# Substitutions in a minibinder against small ribosomal subunit protein bS16

The target is small ribosomal subunit protein bS16 from Rhodovibrio.

Target sequence: MALAIRLQRGGAKKRPHFRIVVADNRSPRDGRFIETLGYYNPMVAPDHPDRQKVKTERAKYWIDQGAKPSDRVHRILSQAQVVPAFEVPKNQTKKNKPKAKAQERMEEERKRQEEAAKQAAEPADEGESAS

Starting binder sequence: GYMAALREFARFQRLAARYIAQGDVRKTMRLYRSLYRFKRDFDRLYDDRETVHDMEDLLEFMKLWIRENSQ

Computed backbone of the complex, before any changes:
Amino acid sequence: MALAIRLQRGGAKKRPHFRIVVADNRSPRDGRFIETLGYYNPMVAPDHPDRQKVKTERAKYWIDQGAKPSDRVHRILSQAQVVPAFEVPKNQTKKNKPKAKAQERMEEERKRQEEAAKQAAEPADEGESAS
Amino acid sequence: GYMAALREFARFQRLAARYIAQGDVRKTMRLYRSLYRFKRDFDRLYDDRETVHDMEDLLEFMKLWIRENSQ
């Protein structure tokens, strides 16, 4: 049995958030889970105390039992000092390479927007709503 | 500037909370597209990976919510 720690969409209908859950890796993302370890609300400011909460002792237990956190959960757990931070983003002095890839993504995104418009989806109006 | 961009992200967070609480899928989708572009531009202008990660988390949350509520 492969255990995972992952985010599951939960919370109240008008106040949803991510639930941090331990589950069998083979279970559907929004299906059965073994235990709730906390919550994470990305709609709350990063420095707000209600943004996230982790039951640190329970998280440590499941990590010791071999549960594998998703990348997003790993970052949350490292902020709660349950696991060390990912070395790859910090240890990678691979130089930023945003220029060439960014141009390629802009062209792909433009093409995607044209396809979305053909599907009669309402266009995104990026008006200047700076207020 | 950088501080104005942080305030704009905070505005995205508040609007997402409002539109989702209202069940307004169309406004949430529109906001999602706007935040996607804002994050891309922010990532090019500033070296603040933590804020970019926070934007990505909000985008993923909105995407899942839209998927769940578009049926």

Every structure and effect described here comes from computational prediction, and none has been measured.

## F61W

Is F61W, in the binder's third helix, bad news for binding?

Yes, predicted binding suffers badly. The binder's Phe61 nestles among the target's Arg9, Pro16, His17, Phe18, Pro42 and Met43, but with tryptophan there, the binder cannot be placed reliably on the target. The larger indole ring probably does not fit. The starting design remains the reference, the best design so far, on which each trial is built.

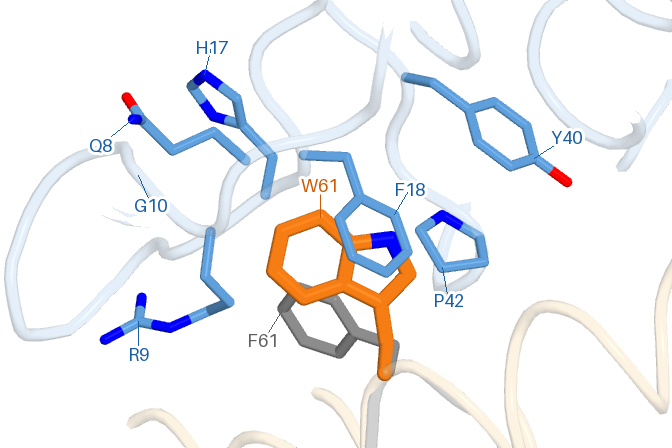
F61W laid onto the earlier pose near target Arg9, His17, Phe18 and Pro42, with the old side chain gray, the new one orange and target residues blue. Dashes in these pictures mark polar contacts in a single prediction; the text follows the consensus of the predictions, so the two can differ.

## Y36F and D43E

Are Y36F and D43E, both in the second helix, deleterious to binding?

No, the pair is predicted to be neutral. Binder position 36 has no consistent contact with the target, with or without its hydroxyl. Asp43 has none either, and the longer Glu43 only grazes the target's Lys99. Neither substitution is kept.

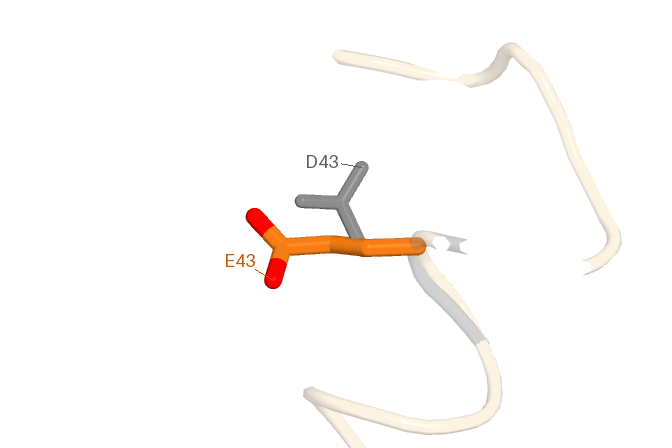
D43E, with the old binder laid onto the new pose and no target residue near enough to draw.

## D57E

Is the D57E variant a stronger binder than the reference?

No, it is predicted to be weaker. Asp57, in the binder's third helix, rests against the target's Tyr40, hydrogen-bonds to it, and forms salt bridges with Arg72 and Arg75. Glutamate keeps the links to Tyr40 and Arg72, but the binder shifts and the bridge to Arg75 is lost. Since the charge is unchanged, the extra length is the likely problem. Asp57 stays.

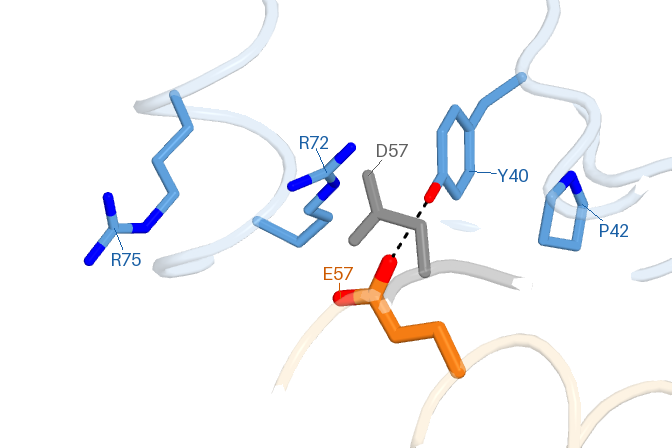
D57E beside target Tyr40, Pro42, Arg72 and Arg75.

## D57V and F61W

What do D57V and F61W together do to complex formation?

It is predicted to be strongly disfavoured. No dependable bound arrangement emerges, so the new contacts cannot be read. Valine cannot make the salt bridges or side-chain hydrogen bond of the binder's Asp57, but F61W already has a similar effect alone, so the valine's share is unknown. Both are dropped.

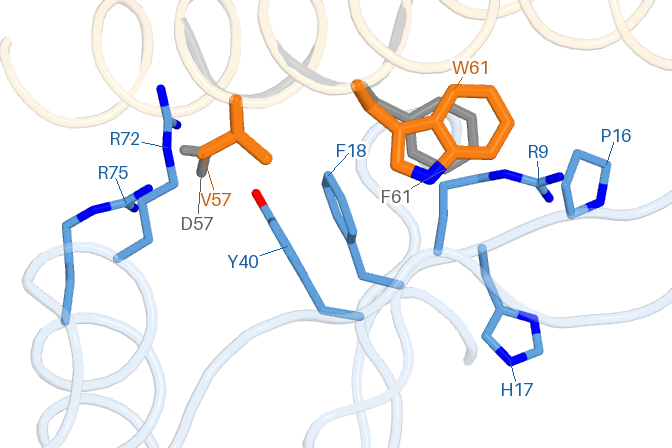
D57V and F61W laid onto the earlier pose, near target Arg9, Phe18, Tyr40, Arg72 and Arg75.

## D54N

Does D54N, in the third helix, spell trouble for binding?

No, predicted binding rises. The binder's Asp54 forms salt bridges with the target's Arg51 and Arg75, whereas Asn54 hydrogen-bonds to Arg51 in a shifted pose. The contacts alone do not explain why this trade helps, though a neutral amide may let the helix settle more comfortably. The D54N variant becomes the reference.

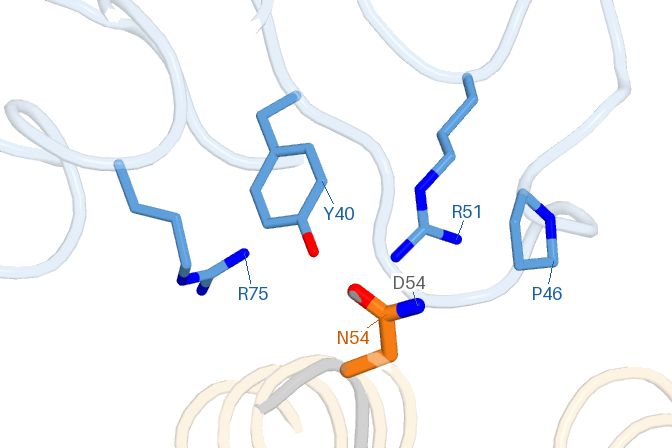
D54N, with the old binder laid onto the new pose, near target Tyr40, Pro46, Arg51 and Arg75.

## D57F

Is D57F deleterious to binding of the target?

Yes, it is predicted to be highly deleterious. In the reference, the binder's Asp57 has a hydrogen bond to the target's Tyr40 and a salt bridge with Arg72. Phenylalanine gives up both and lies against Leu7, Tyr40, Arg72 and Ile76, while the binder's Glu68 gains contact with the target's Arg9. Added packing apparently cannot replace a small carboxylate beside a hydroxyl and a positive charge. The reference is unchanged.

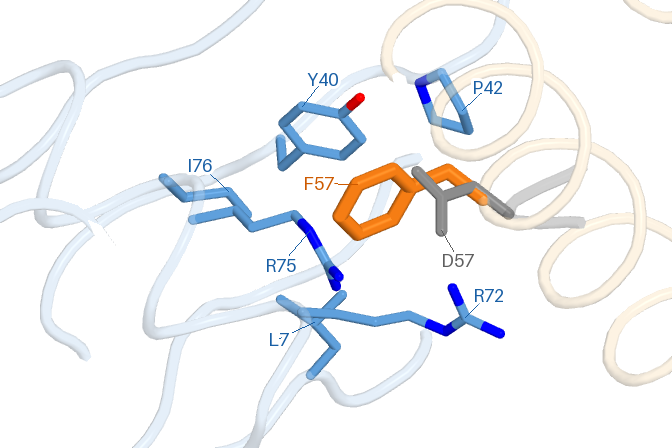
D57F among target Leu7, Tyr40, Arg72 and Ile76.

## G1F

Does the G1F variant bind more strongly than the reference?

No, its computed binding is weaker. Gly1, at the binder's N-terminus, makes no lasting contact, and Phe1 only brushes the target's Glu107. The pose moves, however, and the binder's Leu64 loses contact with the target's Arg9, so the cost may be indirect. Gly1 is retained.

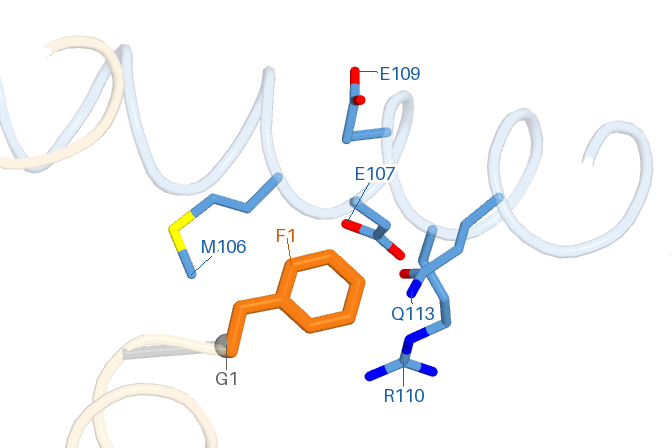
G1F, with the old binder laid onto the new pose, near target Met106, Glu107 and Arg110.

## W65F

How does W65F, in the third helix, affect complex formation?

The complex is predicted to be less favoured. Both tryptophan and phenylalanine at binder position 65 only skim the target's Arg9. Again the binder moves and its Leu64 comes away from Arg9. The larger ring may help hold this end of the helix in position, although its own contacts do not show how. Trp65 stays.

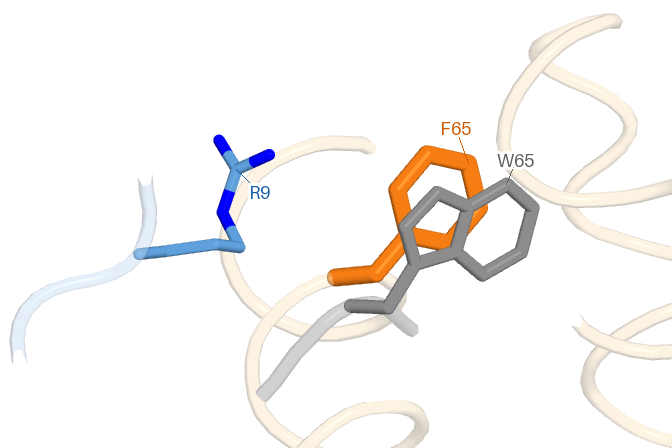
W65F next to target Arg9.

## G1Y and L64V

Are G1Y and L64V bad news for binding?

Yes, predicted binding falls sharply. Tyr1, like glycine, finds no steady partner on the target. Leu64, in the binder's third helix, lies against the target's Arg9 and Phe18, while the shorter valine reaches only Arg9, which the binder's Glu68 now also meets. Losing Phe18 is a plausible cause, as is valine's poorer fit to a helix, but the trial does not separate the two substitutions. Neither is carried forward.

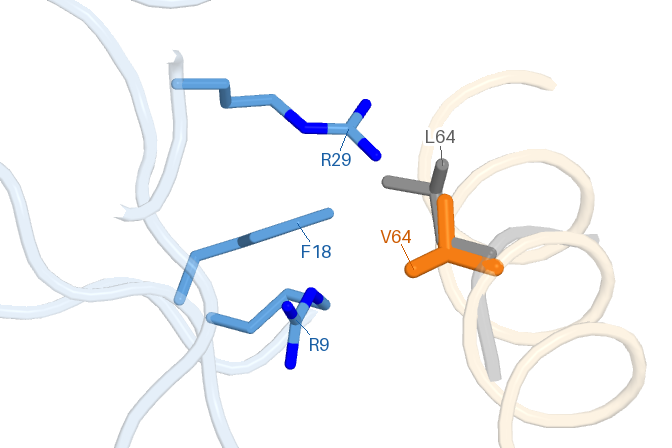
L64V with target Arg9, Phe18 and Arg29.

## Y2F and E50Q

Do Y2F and E50Q harm binding of the target?

No, together they are predicted to be advantageous. Position 2, in the binder's first helix, has no stable target contact before or after. Position 50, in the third, stays at the fringe of the target's Gln79 as it loses its negative charge. Elsewhere, the binder's Glu68 comes to rest on the target's Arg9. The local contacts do not explain the gain, and neither substitution can be credited alone. Both enter the reference.

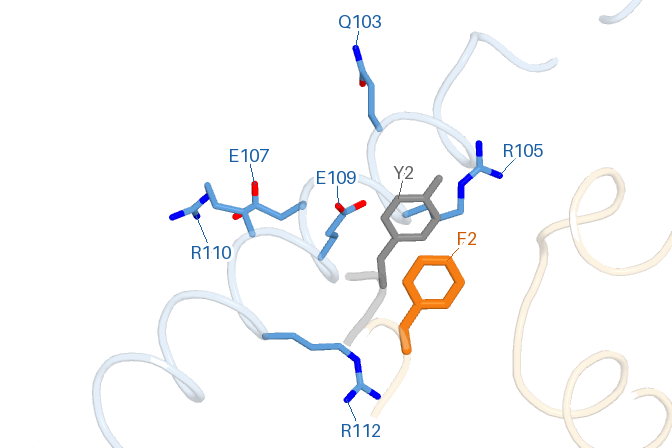
Y2F near target Gln103, Arg105, Glu107 and Arg110.

## G1D

Is the G1D variant a stronger binder than the reference?

No, the two are predicted to be equivalent. The pose shifts, but aspartate at the binder's N-terminus engages the target no more than glycine does, so the added charge seems to find no partner. Gly1 remains.

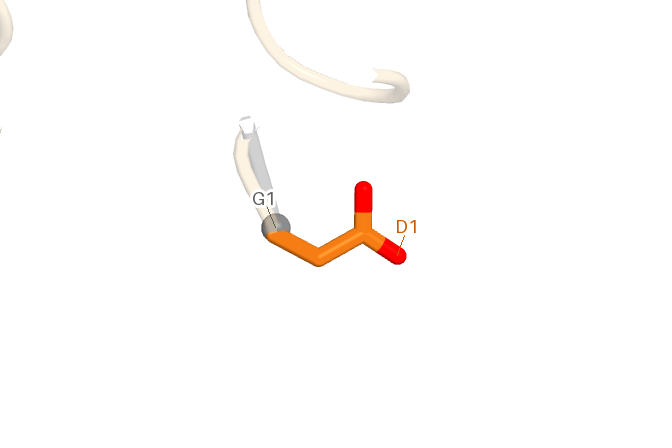
G1D, with the old binder laid onto the new pose and no target residue within drawing range.

## Q13M

What does Q13M, in the first helix, mean for complex formation?

It is predicted to leave complex formation about the same. The binder's Gln13 hydrogen-bonds to the backbone of the target's Pro42 and Val44 and leans on Met43. Methionine loses those bonds but touches Met43, Ala45 and Pro46, and a shift in pose brings the binder's Arg67 near the target's similarly charged Arg29. The new nonpolar contact may roughly offset these costs. Gln13 is kept.

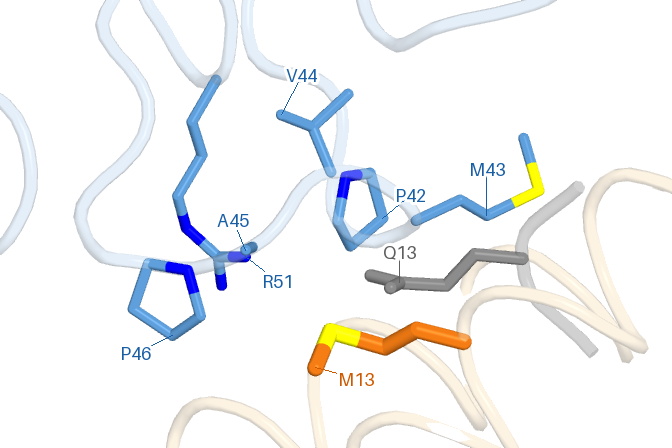
Q13M along target Pro42, Met43, Val44, Ala45 and Pro46.

## L58M

Is L58M, in the third helix, bad news for binding?

Yes, modelled binding suffers greatly. The binder's Leu58 sits against the target's Pro42 and Met43, whereas methionine hardly reaches Pro42. The binder moves, and its Ala17 also loses Met43. Its Glu8, Phe12 and Leu15 pick up the target's Arg110, Gln113 and Ala117, respectively, without making up the difference. Branched leucine seems to seat this target loop better than a flexible chain does, and Leu58 stays.

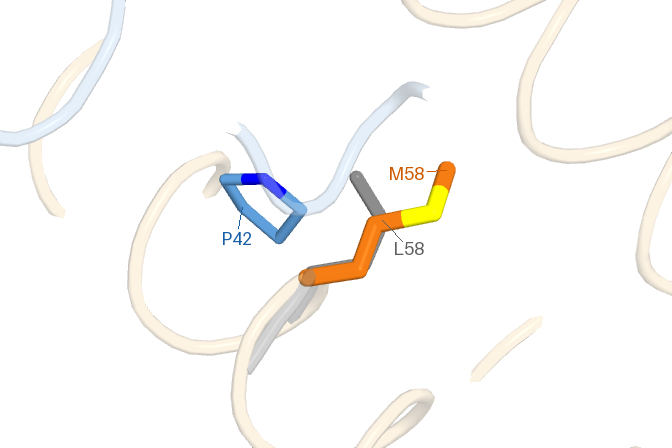
L58M, with the old binder laid onto the new pose, beside target Pro42.

## F61L

Is F61L deleterious to binding of the target?

No, it is predicted to be advantageous. Leucine gives up phenylalanine's contact with the target's Arg9 but keeps Pro16, His17, Phe18, Pro42 and Met43. As the pose adjusts, the binder's Ile20, Asp57 and Glu60 gain contacts with the target's Lys14, Pro42 and Phe18, respectively. A smaller hydrophobic side chain may let its neighbours draw closer, which would also fit the tryptophan result. This variant becomes the reference.

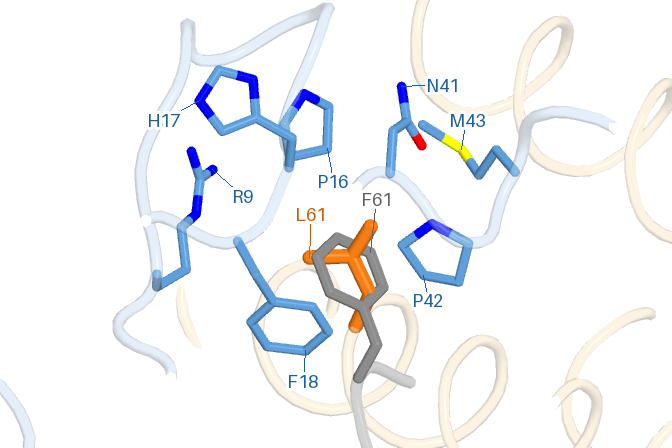
F61L surrounded by target Arg9, Pro16, His17, Phe18, Pro42 and Met43.

## Q13W and L61M

Does a variant with Q13W and L61M bind more strongly than the reference?

No, it is predicted to be far weaker. The binder's Trp13 keeps the hydrogen bonds to the target's backbone and extends its packing from Met43 to Val44, Ala45 and Pro46. Met61 meets the same target residues as leucine.

Around them, the binder's Ala16 and Ala17 lose the target's Met43 and its Asp57 loses Pro42, although its Ile20 gains Met43 and its Asn54 gains Pro46. The bulky indole might lever the first helix off this loop, or methionine might fit less snugly, but the trial cannot tell which. Both are discarded.

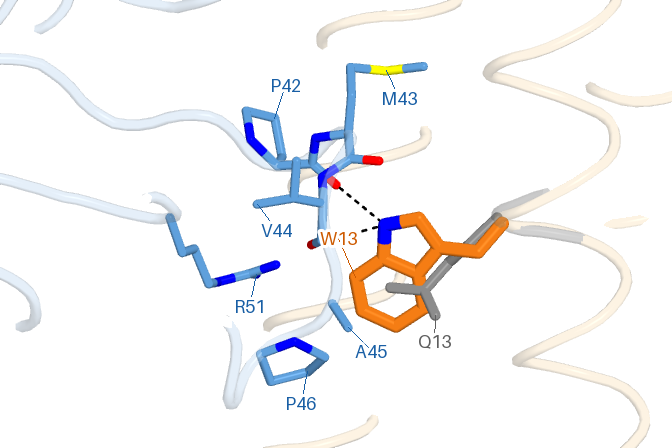
Q13W, with the old binder laid onto the new pose, along target Pro42, Met43, Val44, Ala45 and Pro46.

## A21E and Q50E

How do A21E and Q50E affect complex formation?

They are predicted to leave it essentially unaffected. Binder position 21 only grazes the target's Lys14 as either alanine or glutamate, and no salt bridge appears. Position 50 keeps a faint contact with the target's Gln79 and loses one with Arg75. Restoring Glu50 without evident cost hints that the glutamine is not essential, though A21E could mask an effect. The reference stands.

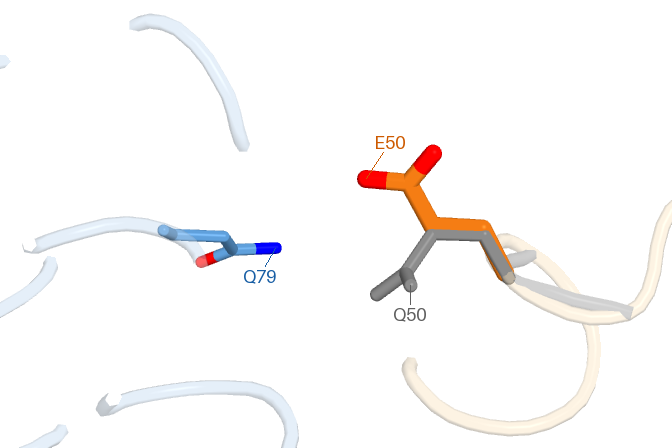
Q50E, with the old binder laid onto the new pose, near target Gln79.

## A21G

Does A21G spell trouble for binding?

No, the prediction is neutral. Glycine, like alanine, lies at the very edge of the target's Lys14, so the methyl group at binder position 21 appears to add little to the interface. The substitution is not adopted.

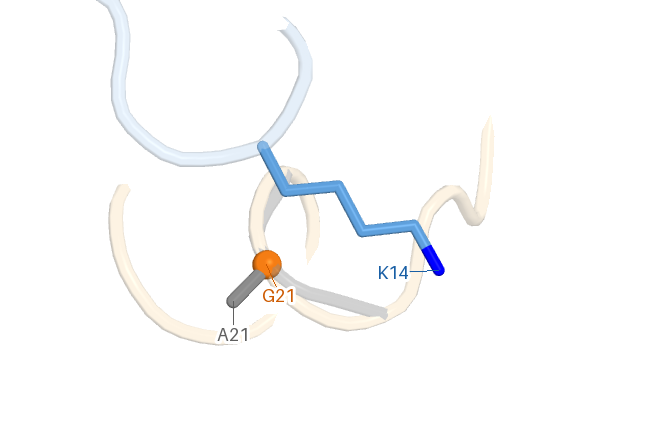
A21G next to target Lys14.

## N54Q

Is N54Q harmful to binding of the target?

No, it is computed to be neutral. The binder's Asn54 hydrogen-bonds to the target's Arg51, while the longer glutamine makes only glancing contacts with Tyr40, Pro42, Pro46 and Arg51. This suggests that the earlier gain here owes more to removing aspartate's charge than to that particular hydrogen bond. Asn54 stays.

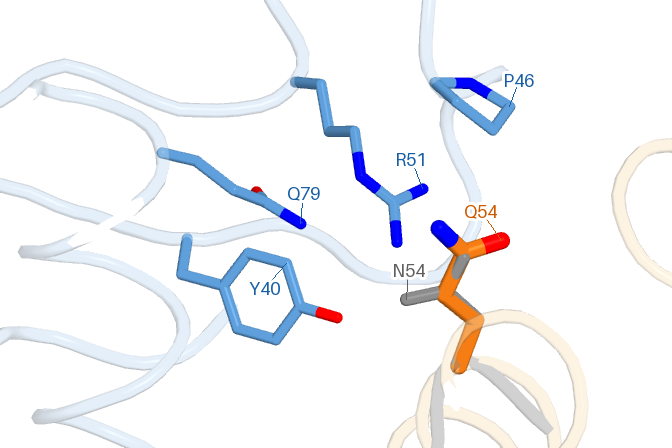
N54Q, with the old binder laid onto the new pose, near target Tyr40, Pro46, Arg51 and Gln79.

## The final design

The best design overall is the reference established by F61L, carrying Y2F, E50Q, D54N and F61L. It is predicted to bind far better than the starting design, and its interface is modelled with confidence.

Final binder sequence: GFMAALREFARFQRLAARYIAQGDVRKTMRLYRSLYRFKRDFDRLYDDRQTVHNMEDLLELMKLWIRENSQ

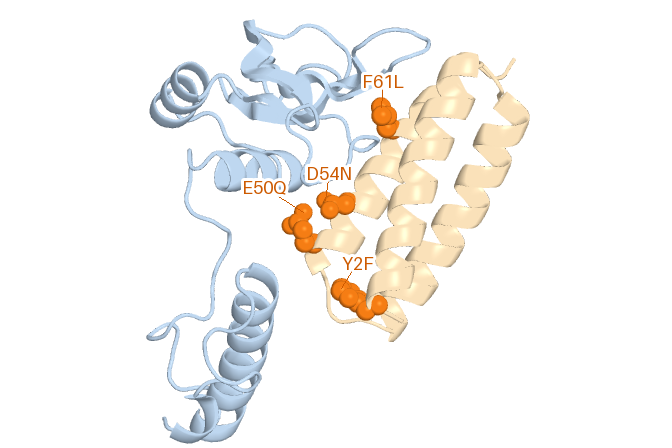
The whole final complex, with the target pale blue, the binder pale orange and the side chains changed by Y2F, E50Q, D54N and F61L as orange spheres.

## What does this target want from a binder?

The predictions favour closely fitting hydrophobic side chains on the binder's third helix. Leu58, Leu61 and Leu64 together cover the target's Pro16, His17, Phe18, Pro42 and Met43, with leucine preferred to phenylalanine at position 61. From the first helix, the binder's Gln13, Ala16 and Ala17 close around the target's Met43, and its Ile20 reaches Lys14 and Pro16. Position 13 also accepts methionine.

Beside this patch, the predictions favour a short acid at binder position 57, facing the target's Tyr40 and Arg72, and a neutral amide at position 54, even with arginines nearby. Tryptophan is preferred to phenylalanine at position 65, where in the final model it hydrogen-bonds to the backbone of the target's Lys13 and rests on Pro16. The binder's His53, Glu60 and Glu68 also contact target arginines, though no trial tests them.

The predictions argue against tryptophan at binder position 61, methionine at 58, glutamate or phenylalanine at 57, and phenylalanine at 1. They also disfavour G1Y with L64V and Q13W with L61M, each tested only as a pair. Added acids at the periphery bring no evident gain, and extra contacts do not guarantee better predicted binding when the fit around the target's Phe18, Tyr40, Pro42 and Met43 is disturbed.